The starting design is a nanobody against a YlbF family regulator from Clostridia, and it lies across a largely helical surface. All structures and changes in binding described here are predictions of a computational model, not observations.

Target sequence: MSVSERAYELAKTLRESEEYRKYAEAKEKLQKDEENANMLQEFRRKQIELQIAEMAGEDIENCLEQLESIYQVLSMNPVVNEFLTAEYRLARLMTDVNRIIGEALDLWIDLDYVKKYMN

Starting nanobody: QVQLVESGGGLVQTGDSLRLSCAASGRTSLIFRMGWFRQAPGKERELVAAINSVTGDTYYADFAKGRFTISRDNAKNMLYLRMSSLKPEDTAVYYCAATFNPIFSDRASSYGYWGQGTQVTVSS

The two are predicted to dock like this:
């Protein structure tokens, strides 16, 4: 069986997993209310801004305050909380998959962090 | 932005139990994940256990399953690792770690804040 055929089998198994199923269900619930989806999108945008400011060595205090304010509102929303939980658990599964592949090939498993620290 | 101080390490015997503590201070409201790592002499840091600070979800390395328990007291900003049935191979410096990144990762490089470590030595 080719590498491509094995990759399709893995993708099918991931799509059938409990982690993906919970993620897809929570995402559908989140998308039914545009305000909830927009609020989460703003939270993520602010996290990216924080990451960029940290890399640039800028004062991050205002970013942190804004991030805390957004999160306080988000944390009271059970639909958003369900999605964040499902996303976390799916990321956990994907981390295990990537680790297995990276160890088998003797590769850097966490390339995003290598780029961050080597530049 | 976050300071972490571990305590509770020491010399124990095979089969003993030990509880490690980690006090967090600073901007703790944005800590989305915390974990315990360990480093034996000549080895790299490895994840022992992690906890999502929001949901309470836990993760354990295979060697820790059934023997170690991670927990957090949000009111006191304390992270704990209860270790039971200790073995000589558990001998290491144990580190508390925290991150503002809510997405799970088992990598040390995904954690931005670290304590100084506490030594655990398990004699035969």
């Amino acid at each position: 069986m080719s590498v491509s055929e094995r990759a399709y089998e893995l993708a099918k198994t991931l799509r059938e997993s409990e982690e993906y199923r919970k993620y897809a269900e929570a995402k559908e619930k989140l998308q039914k209310d545009e305000e909830n989806a927009n609020m989460l999108q703003e939270f993520r945008r602010k996290q990216i801004e924080l990451q960029i400011a940290e890399m640039a060595g800028e004062d991050i205090e205002n970013c942190l305050e804004q991030l805390e304010s957004i999160y306080q509102v988000l944390s009271m929303n059970p639909v958003v909380n369900e999605f964040l939980t499902a996303e976390y658990r799916l990321a956990r599964l994907m981390t295990d998959v990537n680790r297995i592949i990276g160890e088998a090939l003797d590769l850097w498993i966490d390339l995003d962090y290598v780029k961050k620290y080597m530049n | 932005q976050v300071q972490l101080v571990e305590s509770g390490g020491g010399l124990v015997q095979t089969g003993d139990s030990l509880r490690l503590s980690c006090a967090a201070s600073g901007r703790t409201s944005l800590i989305f994940r915390m974990g315990w790592f360990r480093q034996a002499p000549g080895k790299e840091r490895e994840l022992v256990a992690a906890i999502n600070s929001v949901t309470g979800d836990t993760y354990y390395a295979d060697f820790a399953k059934g023997r170690f328990t991670i927990s957090r007291d949000n009111a006191k900003n304390m992270l704990y690792l209860r270790m039971s049935s200790l073995k000589p191979e558990d001998t290491a410096v144990y580190y508390c770690a925290a991150t503002f990144n809510p997405i799970f990762s088992d990598r040390a490089s995904s954690y931005g804040y670290w304590g100084q470590g506490t030594q655990v030595t398990v004699s035969s």

Numbering runs sequentially along each chain, without antibody conventions. In CDR1, Arg27 forms salt bridges with the target's Glu61 and Glu68, while Leu30 and Phe32 rest on target residues including Leu67, Phe43 and Tyr71. CDR2 meets the target helix running from Thr85 to Arg92, and CDR3 reaches target Gln47, Tyr88, Thr95 and Arg99. All substitutions are in the binder, and each step builds on the best design so far.

## Step 1: positions 27 and 109

With R27Y+S109F in place, predicted binding falls sharply, and the starting design stays. Tyrosine cannot reproduce Arg27's salt bridges to target Glu61 and Glu68, while phenylalanine adds bulk at a CDR3 position that had no steady contact. The variant has no reliable pose, and either substitution could be responsible.

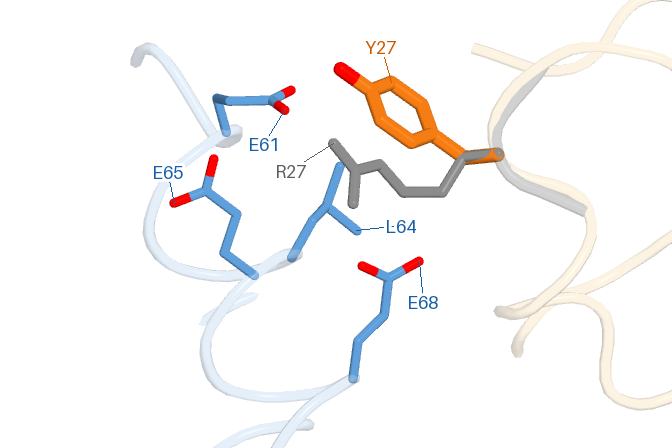
R27Y near target Glu61, Leu64, Glu65 and Glu68, with the variant laid onto the earlier pose, the old side chain gray, the new one orange and target residues blue. These views use one predicted model apiece and draw its polar contacts as dashes; the discussion ignores those that don't recur across predictions.

## Step 2: position 55

T55N appears favorable to binding in the model and is carried forward. Thr55 in CDR2 simply rested against target Thr85, whereas asparagine hydrogen-bonds to it. An amide is a natural partner for a hydroxyl-bearing residue, and the new bond plausibly explains the gain.

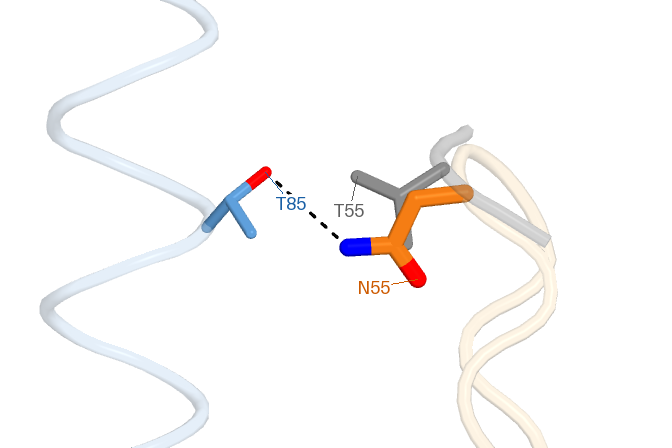
T55N beside target Thr85.

## Step 3: position 106

The D106S variant is expected to bind more weakly than the best design so far and is set aside. Asp106 in CDR3 lay against target Thr95, and with serine the binder can no longer be placed with confidence. Losing a negative charge near target Arg99 may matter, but that salt bridge, seen at the start, was already absent before this step, so the explanation is tentative.

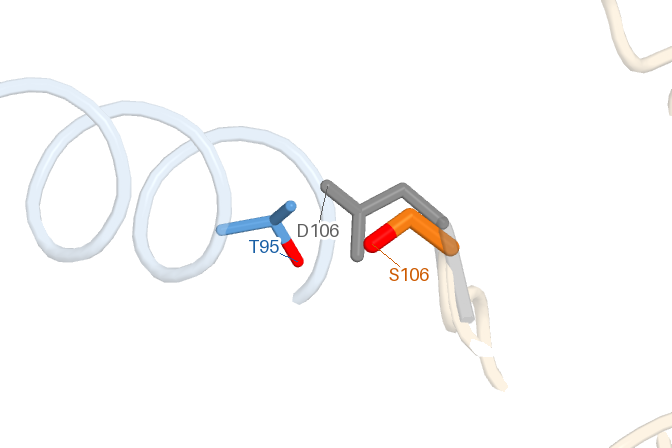
D106S beside target Thr95.

## Step 4: positions 27 and 58

The predicted effect of R27K+T58S on binding is negative, and neither is kept. Lysine preserves the salt bridges to target Glu61 and Glu68 but loses arginine's packing against Leu64 and Glu68. Ser58 in CDR2 keeps the backbone hydrogen bond to target Arg92. The lost packing is the visible difference, though the serine may contribute too.

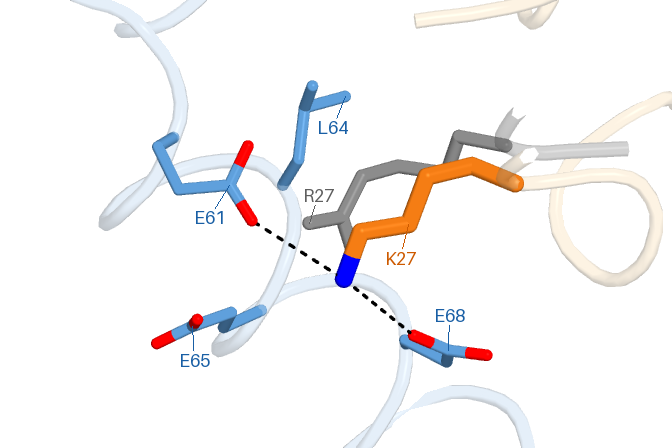
R27K among target Glu61, Leu64, Glu65 and Glu68.

## Step 5: position 104

The binder is altered by F104E, and its predicted grip loosens, so phenylalanine stays. This CDR3 ring lay across target Tyr88, Ala91, Arg92 and Thr95, while glutamate only grazes Tyr88. The binder shifts, and its Phe32 leaves target Phe43 and picks up Leu84. Despite the nearby arginine, this patch seems to need a broad nonpolar face more than a complementary charge.

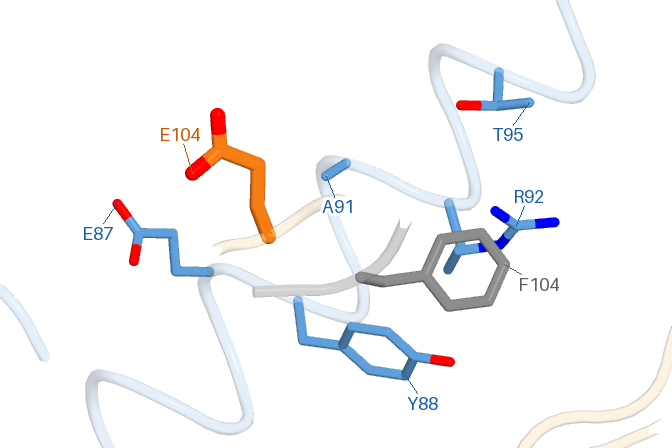
F104E with target Glu87, Tyr88, Ala91, Arg92 and Thr95.

## Step 6: positions 102 and 107

With P102H+R107A, computed binding drops steeply, and the pair is discarded. Both CDR3 residues made only glancing contact, Pro102 with target Gln47 and Tyr88, and Arg107 with target Asp110 and Asp112. Such light contacts do not explain why the variant has no dependable pose, although crowding by histidine or the loss of arginine's charge could play a part.

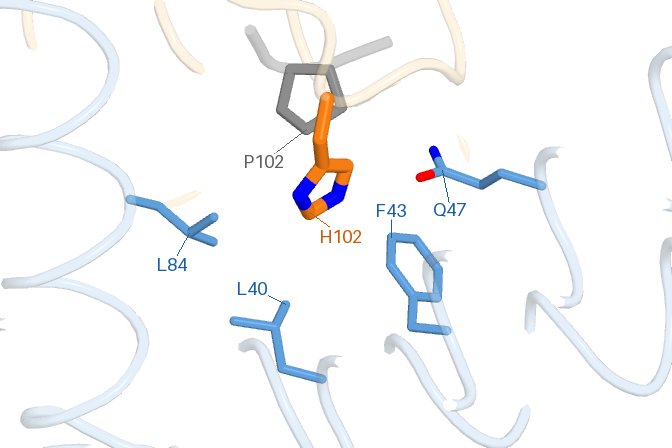
P102H near target Leu40, Phe43, Gln47 and Leu84.

## Step 7: positions 52 and 57

N52F+D57E is predicted to be strongly favorable to binding, and both are carried forward. In CDR2, Asn52 touched only target Tyr88, but phenylalanine covers Leu84, Thr85 and Tyr88. Glutamate, longer than aspartate, keeps the salt bridge to target Arg89 and also reaches Arg92.

Elsewhere, binder Leu30 gains contact with target Phe43 and binder Val54 with Leu84, while binder residues 55, 58 and 59 lose hydrogen bonds, including the one from step 2. Better nonpolar burial and charge pairing probably outweigh those losses, but the credit cannot be divided between the substitutions.

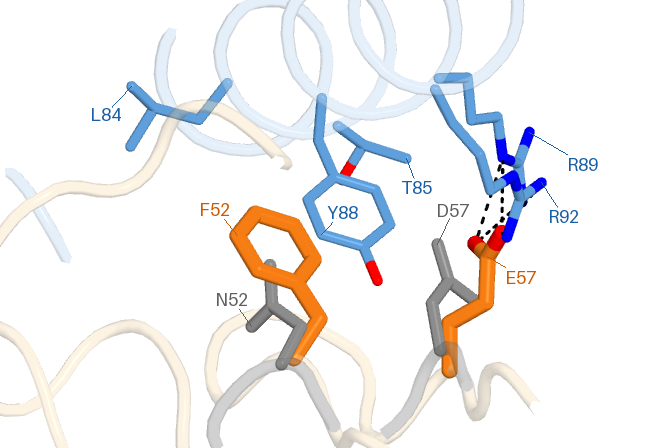
N52F+D57E against target Leu84, Thr85, Tyr88, Arg89 and Arg92.

## Step 8: positions 102 and 104

The P102V+F104L variant is expected to bind far more weakly than the best design so far and is dropped. Valine touches target Phe43, Arg44, Gln47 and Leu84, more than proline did, but leucine abandons Phe104's patch for target Glu87. The pose moves, and binder Leu30 and Phe32 both lose target Phe43. The resemblance to step 5 points toward the missing ring, without clearing the valine.

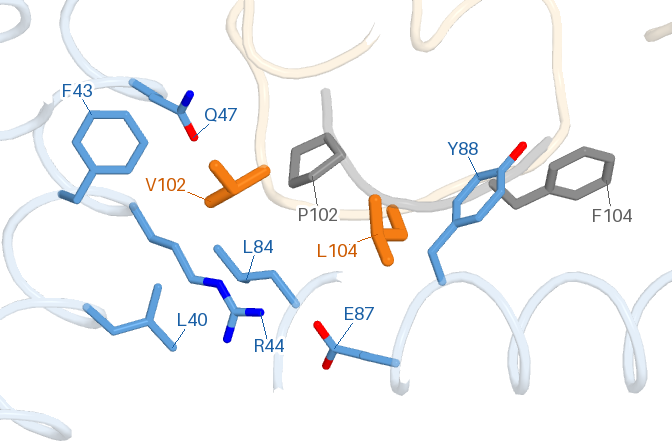
P102V+F104L with target Leu40, Phe43, Arg44, Gln47, Leu84, Glu87 and Tyr88.

## Step 9: position 57

The modelled effect of E57Y on binding is strongly negative, so glutamate remains. Tyrosine lies against target Thr85, Tyr88 and Arg89, but gives up the salt bridges to Arg89 and Arg92. The binder shifts, losing its CDR1 contacts with target Phe43 and the contact of its Phe52 with Leu84. Aromatic packing appears to be a poor replacement for an acid beside these arginines.

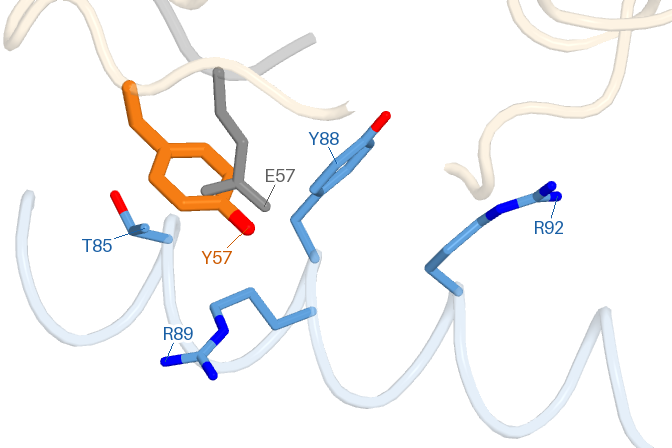
E57Y with target Thr85, Tyr88, Arg89 and Arg92.

## Step 10: position 113

Y113F leaves the binder's predicted grip about as it was, and it is not adopted. Tyr113 in CDR3 only brushed target Glu54, and phenylalanine has no steady contact. In this design, the hydroxyl seems to contribute little.

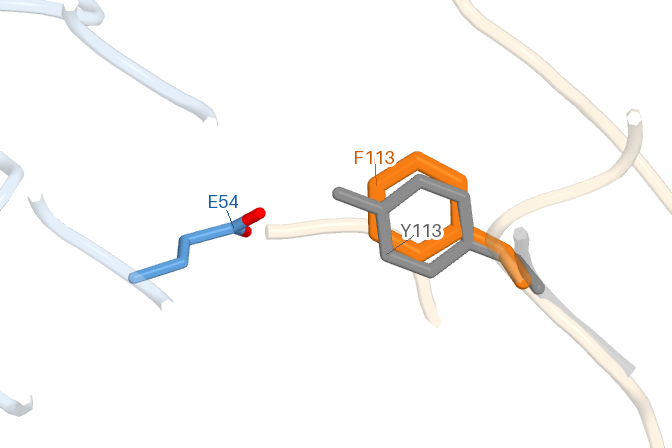
Y113F near target Glu54.

## Step 11: positions 27 and 102

With R27N+P102S in place, predicted binding rises, and both are carried forward. Asn27 gives up the salt bridges but stays against target Leu64 and hydrogen-bonds to Glu68, which binder Ser29 releases. Ser102 replaces proline's faint contacts with a hydrogen bond to target Arg44, and binder Tyr113 now bonds to Glu54. Small polar side chains seem to fit these sites, though the gain could come from either.

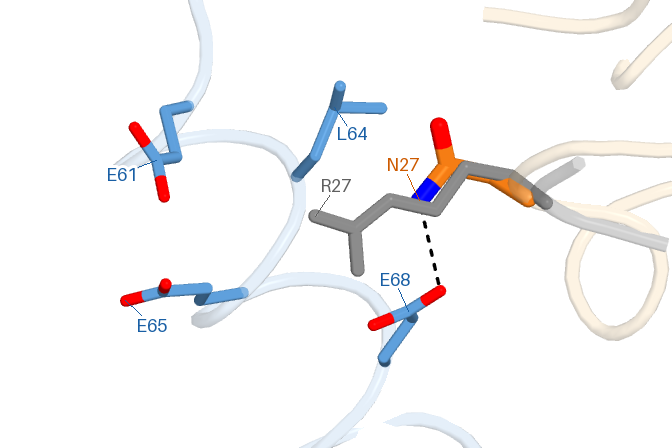
R27N among target Glu61, Leu64, Glu65 and Glu68.

## Step 12: positions 106 and 109

D106P+S109Y looks highly unfavorable to binding in the model and is not kept. Asp106 had been resting on target Thr95 and pairing with Arg99, whereas Ser109 had no steady contact. Proline removes the charge and constrains the backbone, and tyrosine adds bulk. No trustworthy pose emerges, as in the earlier steps that changed either position, so both remain suspect.

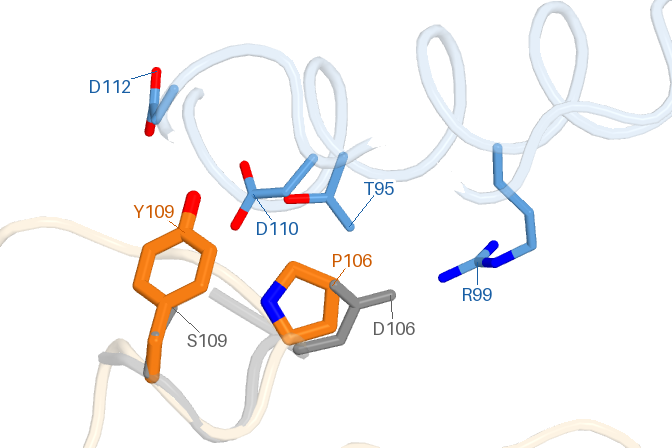
D106P+S109Y near target Thr95, Arg99, Asp110 and Asp112, with the variant laid onto the earlier pose.

## Step 13: positions 103 and 104

The I103W+F104Q variant is predicted to bind much more weakly than the best design so far and is set aside. Ile103 in CDR3 sat against target Glu87, but tryptophan lies on Arg44, Gln47 and Ile48 in a shifted pose. Glutamine keeps none of Phe104's contacts. Every replacement of that ring has now come with a displaced binder, although the bulky tryptophan may share responsibility here.

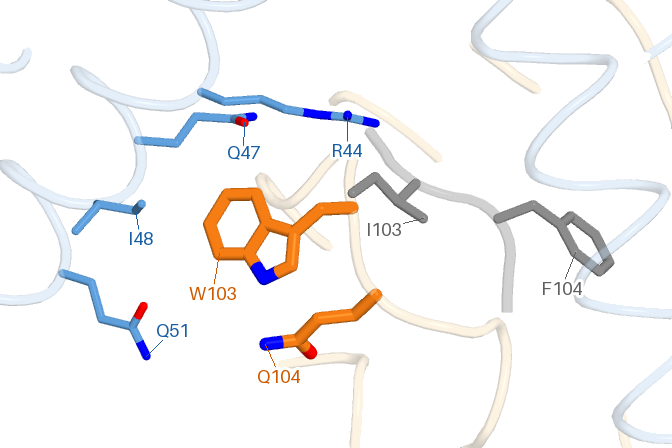
I103W+F104Q with target Arg44, Gln47, Ile48 and Gln51, with the old binder laid onto the new pose.

## Step 14: positions 27 and 54

The computed effect of N27R+V54I on binding is negative, and the pair is dropped. Arginine restores the salt bridges to target Glu61 and Glu68. In CDR2, isoleucine keeps valine's contact with target Asn81 but loses Leu84, which binder Phe32 now touches. Either change could be the cause, but recovering the salt bridges is not enough to bring a gain.

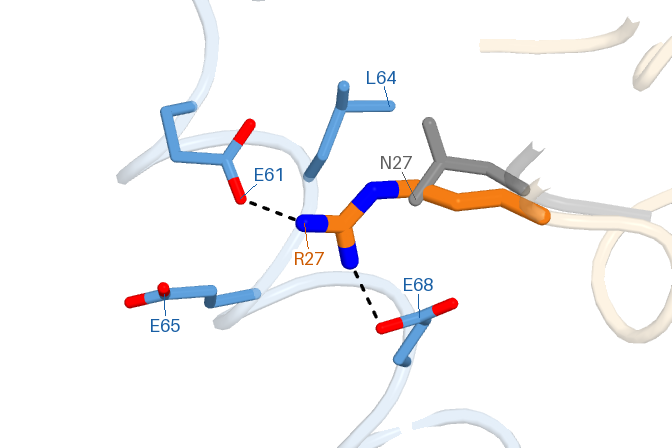
N27R among target Glu61, Leu64, Glu65 and Glu68.

## Step 15: positions 32 and 57

The binder is altered by F32V+E57R, and its predicted grip loosens greatly, so neither is kept. Phe32 in CDR1 lay against target Phe43 and Tyr71, which valine is probably too short to span. Arginine puts a positive charge where Glu57 paired with target Arg89 and Arg92. Lost packing and repulsion are both plausible, but there is no confident pose to examine.

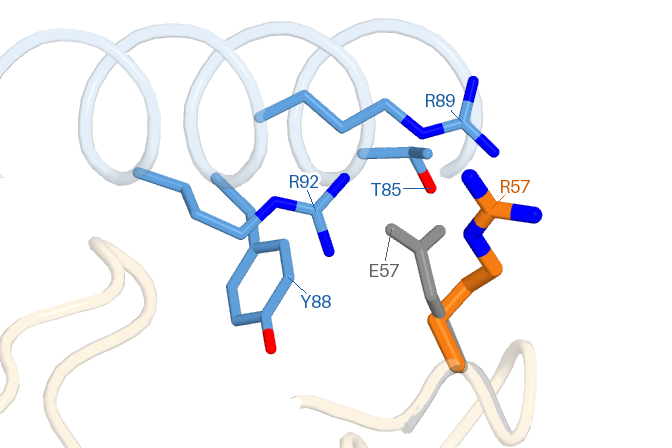
E57R near target Thr85, Tyr88, Arg89 and Arg92, with the variant laid onto the earlier pose.

## The resulting design

The best design overall comes from step 11 and carries R27N+N52F+T55N+D57E+P102S. Its interface is confidently modelled, and it is predicted to bind far better than the starting nanobody.

Final sequence: QVQLVESGGGLVQTGDSLRLSCAASGNTSLIFRMGWFRQAPGKERELVAAIFSVNGETYYADFAKGRFTISRDNAKNMLYLRMSSLKPEDTAVYYCAATFNSIFSDRASSYGYWGQGTQVTVSS

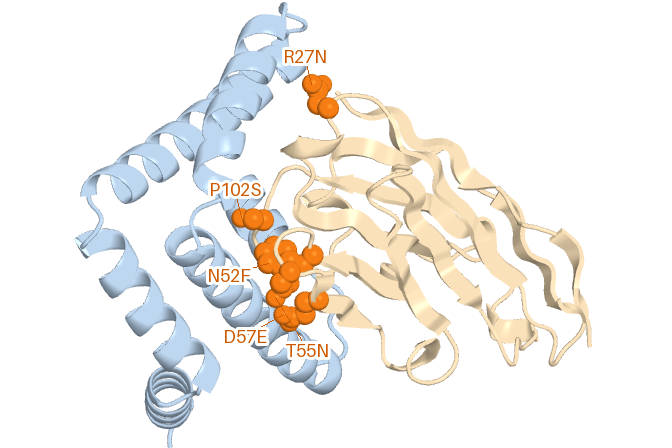
The final complex, with the target pale blue, the binder pale orange and the side chains that differ from the start as orange spheres.

## What the target wants

The predictions favor aromatic packing with acids alongside it on the target helix from Leu84 to Arg99. Binder Phe52 covers target Leu84, Thr85 and Tyr88, and binder Phe104 covers Tyr88, Ala91, Arg92 and Thr95. Binder Glu57 pairs with target Arg89 and Arg92, and binder Asp106 with Arg99. Single substitutions support the choices at 57, 104 and 106 most directly.

Around this core, the favored design keeps nonpolar Leu30 and Phe32 against target Phe43, and Val54 against Leu84. Small polar residues at binder positions 27 and 102 hydrogen-bond to target Glu68 and Arg44, although their benefit was seen only together.

The predictions argue against replacing the ring at 104 or removing the acids at 57 and 106. Bulky residues at 102, 103 and 109 also deserve caution, though they were tried only in combinations. New contacts did not compensate when the binder slid away from its pose on target Phe43 and the Tyr88 helix.